A glutamate on one strand of the target, an HMA domain-containing protein from flowering plants (Mesangiospermae), lies where all three CDR loops of the starting nanobody converge. Every structure and every effect on binding described here comes from computation, with no experiment behind it.

Target sequence: MDYRLYCMTLRMNIDCNGCYHKIRRALLQMQELESHLIDRKHGRVSVCGAFIPQDVAIKIRKRTNRRVEILEVREAAPPPPPPAAGGGGDGGAGHMA

Starting nanobody: QLQLVETGGGLVKPGGSLRLSCVVSGFTFDDAIEAWVRQAPGKELEWVSDIRLRSGRTYYADSVKGRFTISTDNAKNTLYLQMSSLKPEDTAVYYCARIEFSGISVPFYWGQGTQVTVSS

Backbone model:
Amino acid sequence: MDYRLYCMTLRMNIDCNGCYHKIRRALLQMQELESHLIDRKHGRVSVCGAFIPQDVAIKIRKRTNRRVEILEVREAAPPPPPPAAGGGGDGGAGHMA
Amino acid sequence: QLQLVETGGGLVKPGGSLRLSCVVSGFTFDDAIEAWVRQAPGKELEWVSDIRLRSGRTYYADSVKGRFTISTDNAKNTLYLQMSSLKPEDTAVYYCARIEFSGISVPFYWGQGTQVTVSS
């Protein structure tokens, strides 16, 4: 498998309850998203998953009919597996941020 | 503390079948990907299969499509890999992996691995 995991933060206008629910419903219908976070106060939407960031941004714009601006894209790379039998105890190497 | 323990590996003849199990224990998040990843002797890690727990969608590497089936039993917190029509090139250490999505954090967990050997 050659997919990469991304977390991406978008700027979107979320100034009403209807806007929030429309965005939330659109995100829940997108199967390529493994998680999302909607920050109404700062007008930001974060999504994570195995996707092409630009394609997801375009799809969100189309489904919500709202301007979408990509603020940040961060790749989440998996750590290597521990060595056989001798890999215990190194928790820091196993975490992606 | 989250732990992953693989079982079900062993020696099998070509054309045979095995079922791998991975018991997940400890605190877990609902939004996750659970996967099987293998490493053959002298080779790079190969992502064999995964299941996206939010959507139920699955992925298979081309090398195993039609022969392997990934599934979960949420009541037992167990991930499975049913392997059929096994070939010598399937010989590898098979690792269970879990990717959790916790806000902006994406913690990644590995099991210890279980050896699968396909040989006459």

Numbering runs sequentially along each chain, without an antibody scheme, which makes this glutamate E34. The binder's I33, R52, R54 and F101 surround it, and R52 pairs with its charge. To one side, binder W47 and D50 meet target Y3. Elsewhere, CDR3 runs past target R74 and A76, while binder F108 and the framework residues L45, Y95 and W110 receive the target's prolines, P78 to P82.

## Round 1: Y59A

The CDR2 mutation Y59A ranks lower than the starting design, which remains the baseline. The tyrosine has no consistent partner, and alanine only grazes target M1. Nearby, binder R54 loses its hydrogen bonds to target L27 and H36, so the ring may help indirectly by supporting CDR2.

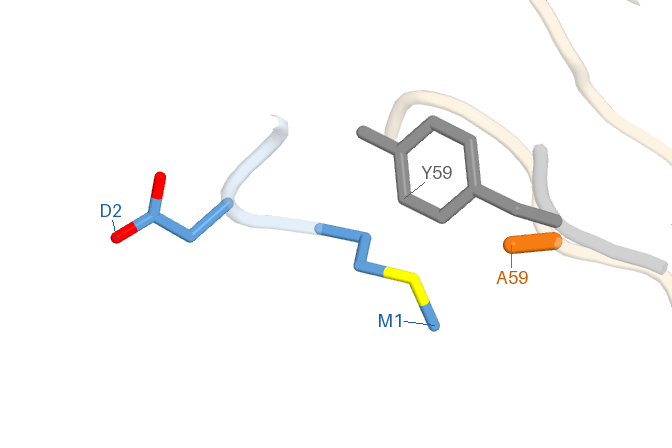
Y59A beside target M1 and D2, with the old side chain gray, the new one orange and target residues blue. The close-ups each come from a single predicted structure, whose polar contacts are dashed; the text goes by what most predictions agree on, which may be fewer bonds.

## Round 2: R52H

R52H, also in CDR2, is far inferior by the score. Arginine lies against target E34 and forms a salt bridge with it, whereas the histidine variant cannot be placed reliably on the target. Histidine is shorter and mostly uncharged at neutral pH, which probably makes it a poorer partner for the carboxylate.

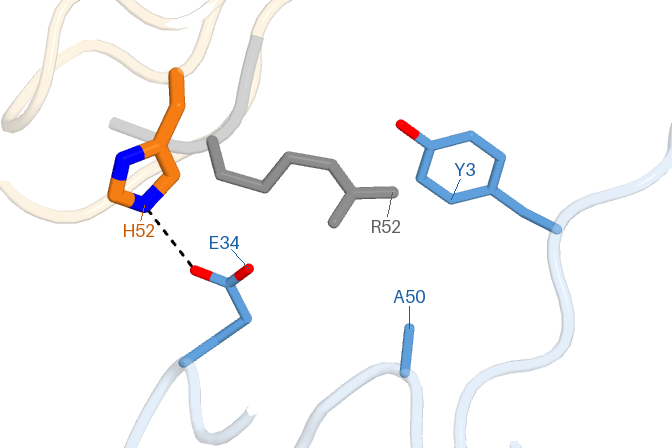
R52H with target Y3, E34 and A50.

## Round 3: S105R

S105R in CDR3 ranks higher and becomes the baseline. Neither serine nor arginine touches the target consistently, but the neighbors gain contacts: binder G103 makes a backbone hydrogen bond to target S35, and binder I104 and V106 settle against target L37 and C48. Some CDR2 contacts lapse. The benefit seems to come from a better-seated CDR3.

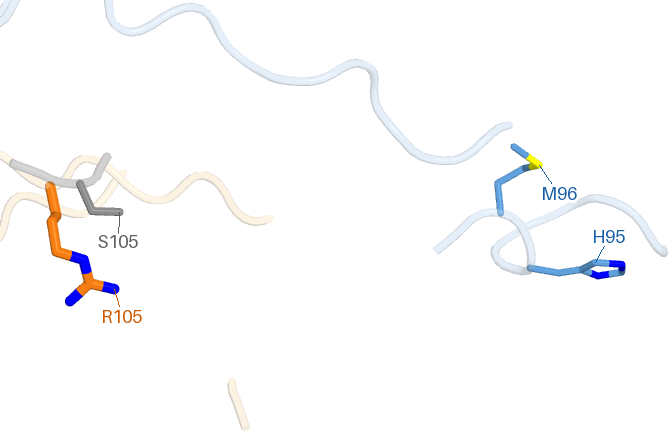
S105R with target H95 and M96.

## Round 4: F101I

With F101I in CDR3, the design ranks far lower. The phenyl ring spans target L5, E34 and C48, and without it the prediction finds no dependable binding mode. Isoleucine is also hydrophobic, so the site appears to need the reach or flat face of the ring as well.

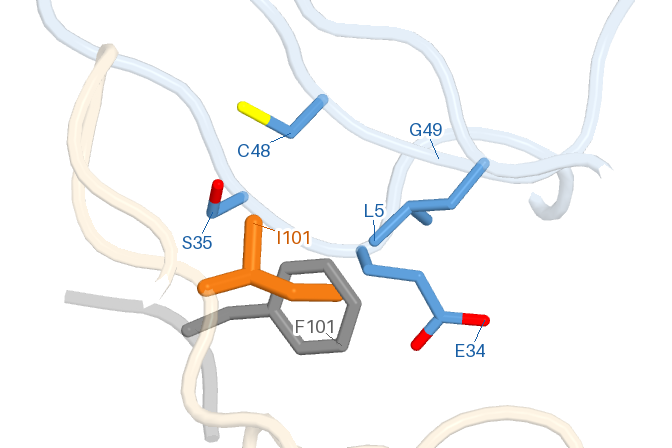
F101I among target L5, E34, S35 and C48.

## Round 5: D31S

The CDR1 mutation D31S is superior by the score and is kept. Aspartate has no lasting contact, while serine hydrogen-bonds to both the backbone and the side chain of target E34. A small neutral donor plausibly suits this spot better than a second carboxylate, which the glutamate would repel.

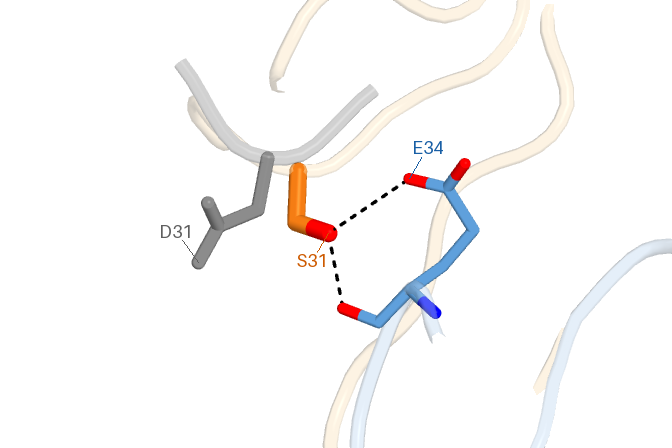
D31S beside target E34.

## Round 6: G103P

G103P in CDR3 ranks far below the baseline. Glycine bonds through its backbone to target S35, whereas proline merely skims that strand and its neighbor. Binder S102 takes over a bond to S35, but binder I33 leaves target E34. Proline has no amide hydrogen and restricts the backbone, and either property could spoil the loop's fit.

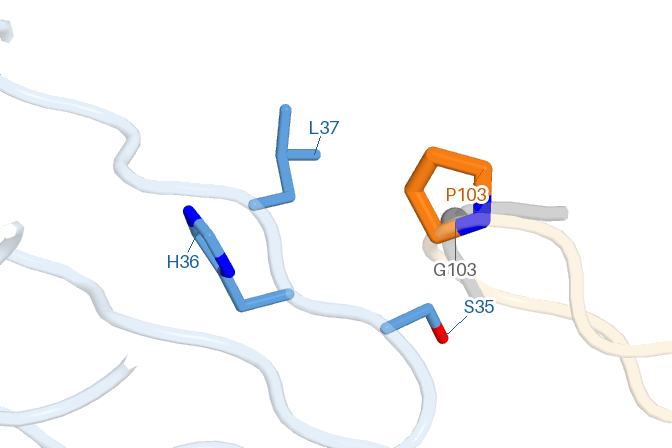
G103P against target S35, H36 and L37.

## Round 7: Y59L

Y59L is inferior by the score. In the current baseline, binder Y59 rests on target Y3, and leucine does the same, so the contacts do not explain the loss. Taken with the alanine result, it suggests that an aliphatic side chain cannot fully replace this tyrosine.

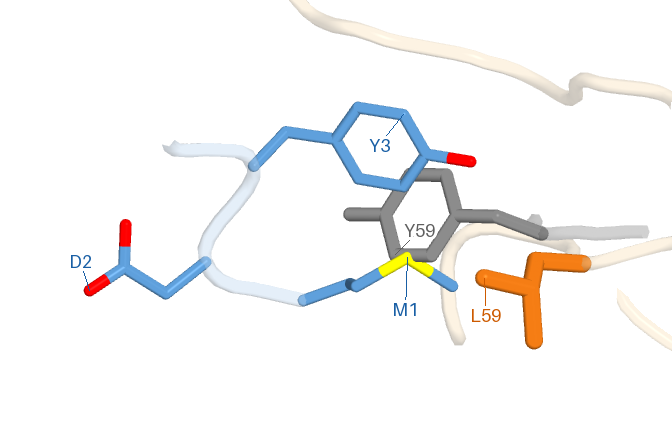
Y59L near target M1, D2 and Y3.

## Round 8: F29S+D50V+P107K

Together, F29S+D50V+P107K rank higher, and all three enter the baseline. Binder positions 29 in CDR1 and 107 in CDR3 have no regular target partner before or after. In CDR2, valine lies against target Y3, as aspartate does.

Around it, binder W47 gains a hydrogen bond to the backbone of target Y3 and a contact with target L5. The salt bridge from binder R52 to target E34 returns, although binder R54 loses its bond to target L33. A nonpolar side chain may be easier to bury beside the Y3 ring than a charged one, but no single mutation can be credited.

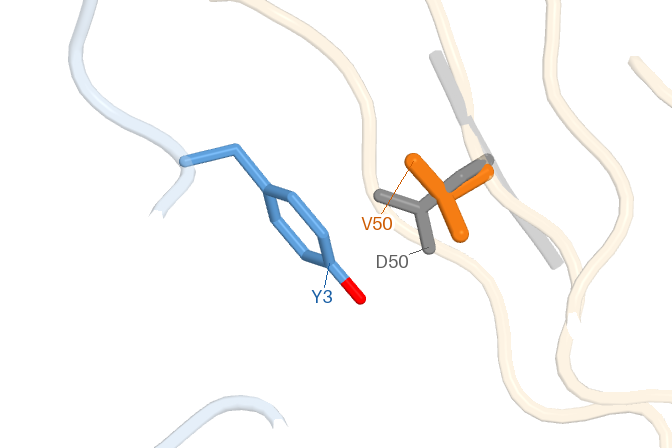
D50V beside target Y3.

## Round 9: I33F+R52K+F101L

The combination I33F+R52K+F101L is far inferior by the score. All three positions border target E34. Lysine preserves the salt bridge, the bulkier F33 extends to target Y3 and A50, and leucine fails to reach target L5. The nanobody shifts, and its W47 loses hold of target Y3 and L5. Redistributing bulk around the glutamate may cause this displacement, though the three effects cannot be separated.

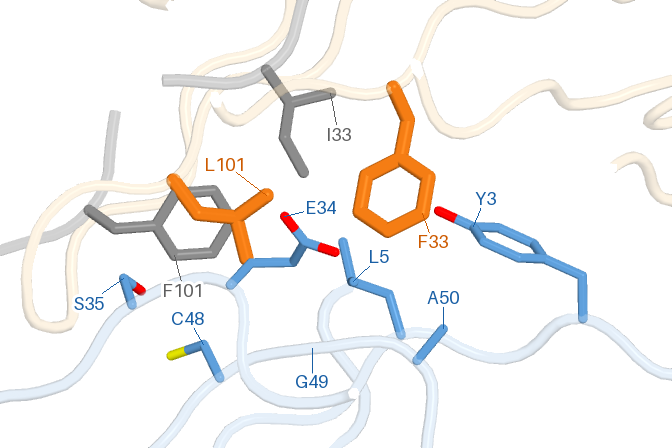
F101L and I33F among target Y3, L5, E34, C48 and A50.

## Round 10: I33R+R54Y+V106W

I33R+R54Y+V106W ranks far lower. Binder R33 gives up target L5 for a hydrogen bond to Y3 and a salt bridge with E34, while binder position 54 stays unengaged. The new tryptophan leaves target C48 and spreads over C7, R74, A76 and the tail residues G94 and H95. These added contacts come with a changed pose and perhaps a poorer overall fit; which mutation is responsible is unclear.

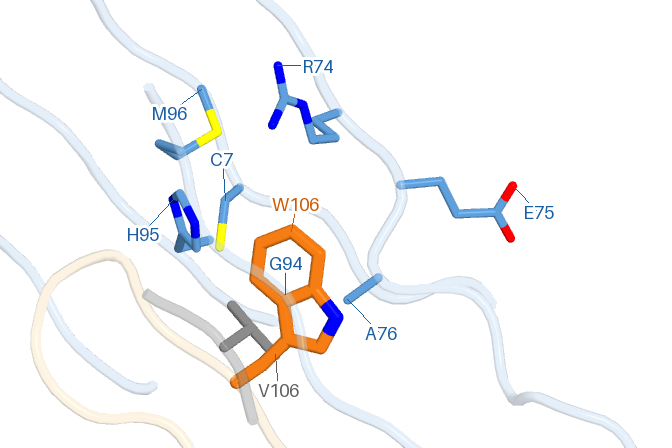
V106W with target C7, R74, A76, G94 and H95.

## Round 11: V106H

By the score, V106H is inferior to the baseline. This CDR3 valine sits against target C48 and A76. Histidine keeps A76 and hydrogen-bonds to target R74, but loses C48. The binder moves, parting its R52 and R57 from target E34 and Q31. A compact nonpolar group probably fits here with less disturbance than a ring.

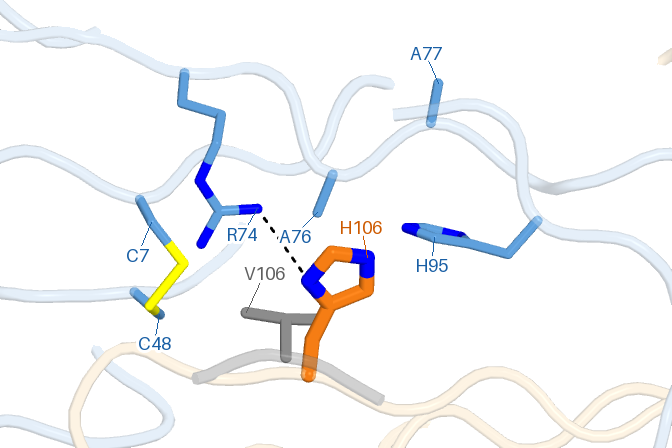
V106H near target C48, R74 and A76.

## Round 12: F101Y

F101Y ranks far lower, although it adds only a hydroxyl. Tyrosine still meets target E34 and C48 but no longer L5, and binder V106 also slips off C48. The site may lack either room or a hydrogen-bonding partner for a polar tip on the ring.

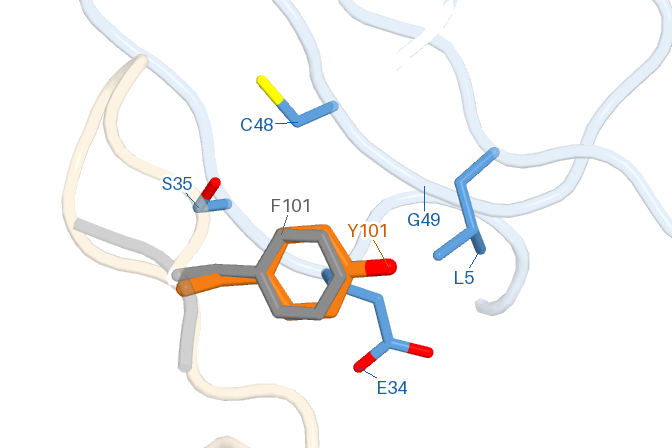
F101Y among target L5, E34, C48 and G49.

## Round 13: F108Y

F108Y in CDR3 ranks about level with the baseline, which keeps phenylalanine. Tyrosine retains target A77, P78 and P79, and exchanges packing against L5 and A76 for a hydrogen bond to the A76 backbone. Binder W47 loses target L5, and binder R52 loses E34. Gains and losses may cancel, which suggests that the salt bridge alone does not decide the ranking.

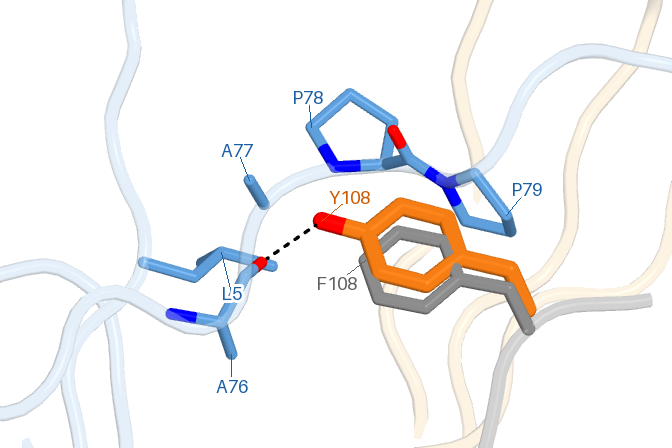
F108Y beside target L5 and A76 to P79.

## Round 14: F101K

The F101K variant is far inferior by the score. The ring's contacts with target L5, E34 and C48 give way to a complex too uncertain to interpret. Lysine might seem a natural partner for the glutamate, but a flexible, charged chain is probably a poor cover for the nonpolar surface next to it.

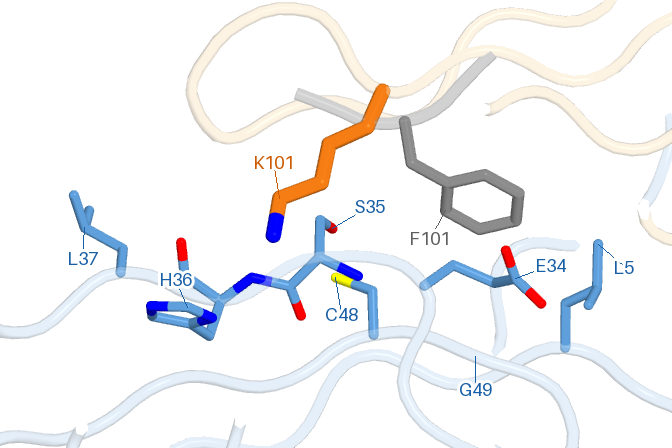
F101K laid onto the baseline pose, with target L5, E34, S35 and C48.

## Round 15: A32K+Y59K+F101N

With A32K+Y59K+F101N, the design ranks far lower. In CDR1, K32 only brushes target E34, as alanine does. Binder K59 trades target Y3 for M1, and binder N101 keeps only E34 of the ring's partners. The pose changes and binder W47 loses contacts. Removal of F101 is a likely cause, given the single mutations there, but Y59K may contribute.

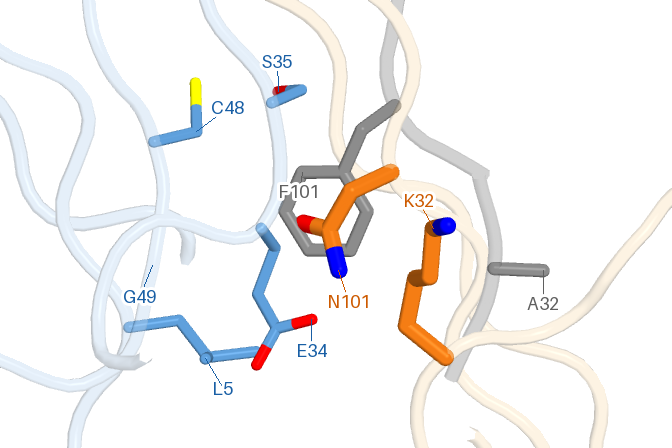
F101N and A32K with target L5, E34 and C48.

## Round 16: V50D+R52H+G103P

V50D+R52H+G103P is far inferior to the baseline by the score. The restored aspartate hardly reaches target Y3. Histidine hydrogen-bonds to target Y3 and E34 without a salt bridge, and proline leans on target L37 while forfeiting glycine's bond to S35. The nanobody shifts as well. R52H and G103P each rank far lower alone, so this round says little about position 50.

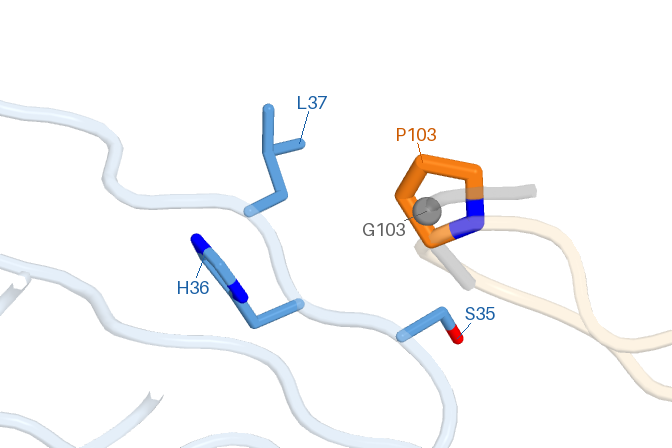
G103P alongside target S35, H36 and L37.

## Round 17: F108V

F108V ranks far lower. Valine still touches target P78 and P79 but loses L5, A76 and A77. As the binder moves, its V106 leaves target C48 and its W110 leaves P82. Since tyrosine is tolerated here, a large aromatic ring seems necessary to span the gap between target L5 and the prolines.

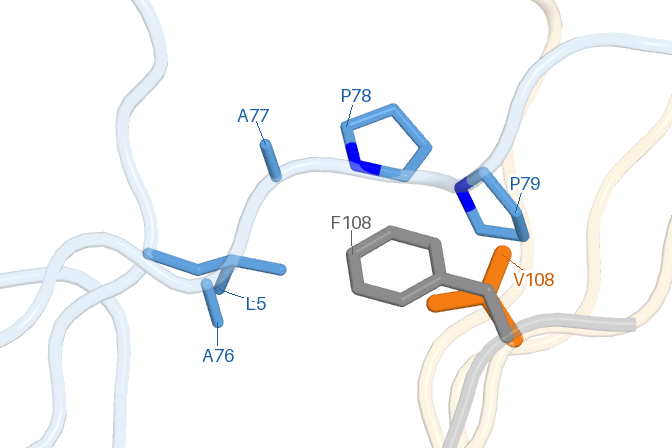
F108V with target L5 and A76 to P79.

## The resulting design

The best design is the baseline from round 8. It carries F29S+D31S+D50V+S105R+P107K, ranks far higher than the start and has a confidently predicted interface.

Final nanobody: QLQLVETGGGLVKPGGSLRLSCVVSGFTSDSAIEAWVRQAPGKELEWVSVIRLRSGRTYYADSVKGRFTISTDNAKNTLYLQMSSLKPEDTAVYYCARIEFSGIRVKFYWGQGTQVTVSS

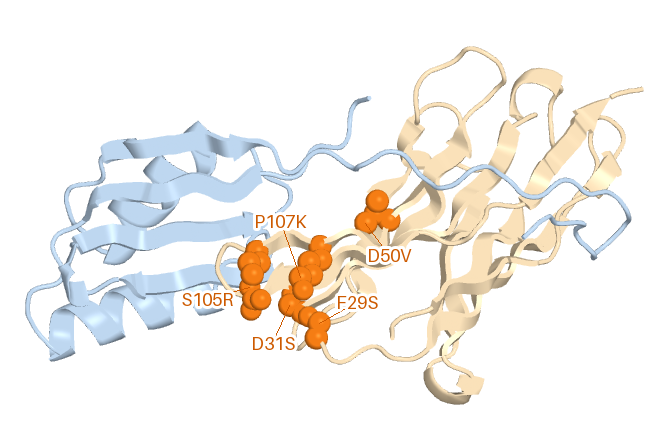
The whole final complex, with the target pale blue, the binder pale orange and side chains that differ from the start as orange spheres.

## What the target asks of a binder

The predictions favor a mixed polar and nonpolar surround for target E34: a small hydrogen-bond donor at binder position 31, arginine at 52, and the retained isoleucine at 33. The clearest preference is for phenylalanine at 101, covering target L5, E34 and C48. Further along CDR3, they favor glycine at 103 against target S35, compact valine at 106 against target C48 and A76, and phenylalanine or tyrosine at 108. Arginine at 105 appears to help indirectly.

On the flanks, the best model places binder W47, V50 and Y59 around target Y3, with tyrosine preferred at 59 and valine supported only as part of a combination. Binder L45, Y95 and W110 hold the target's prolines, although no round tests these framework residues.

The changes to avoid are aliphatic, polar or charged replacements at binder position 101, histidine at 52, proline at 103, a small side chain at 108, and probably bulky rings at 106. In these predictions, extra hydrogen bonds or salt bridges do not pay when they come with a displaced nanobody.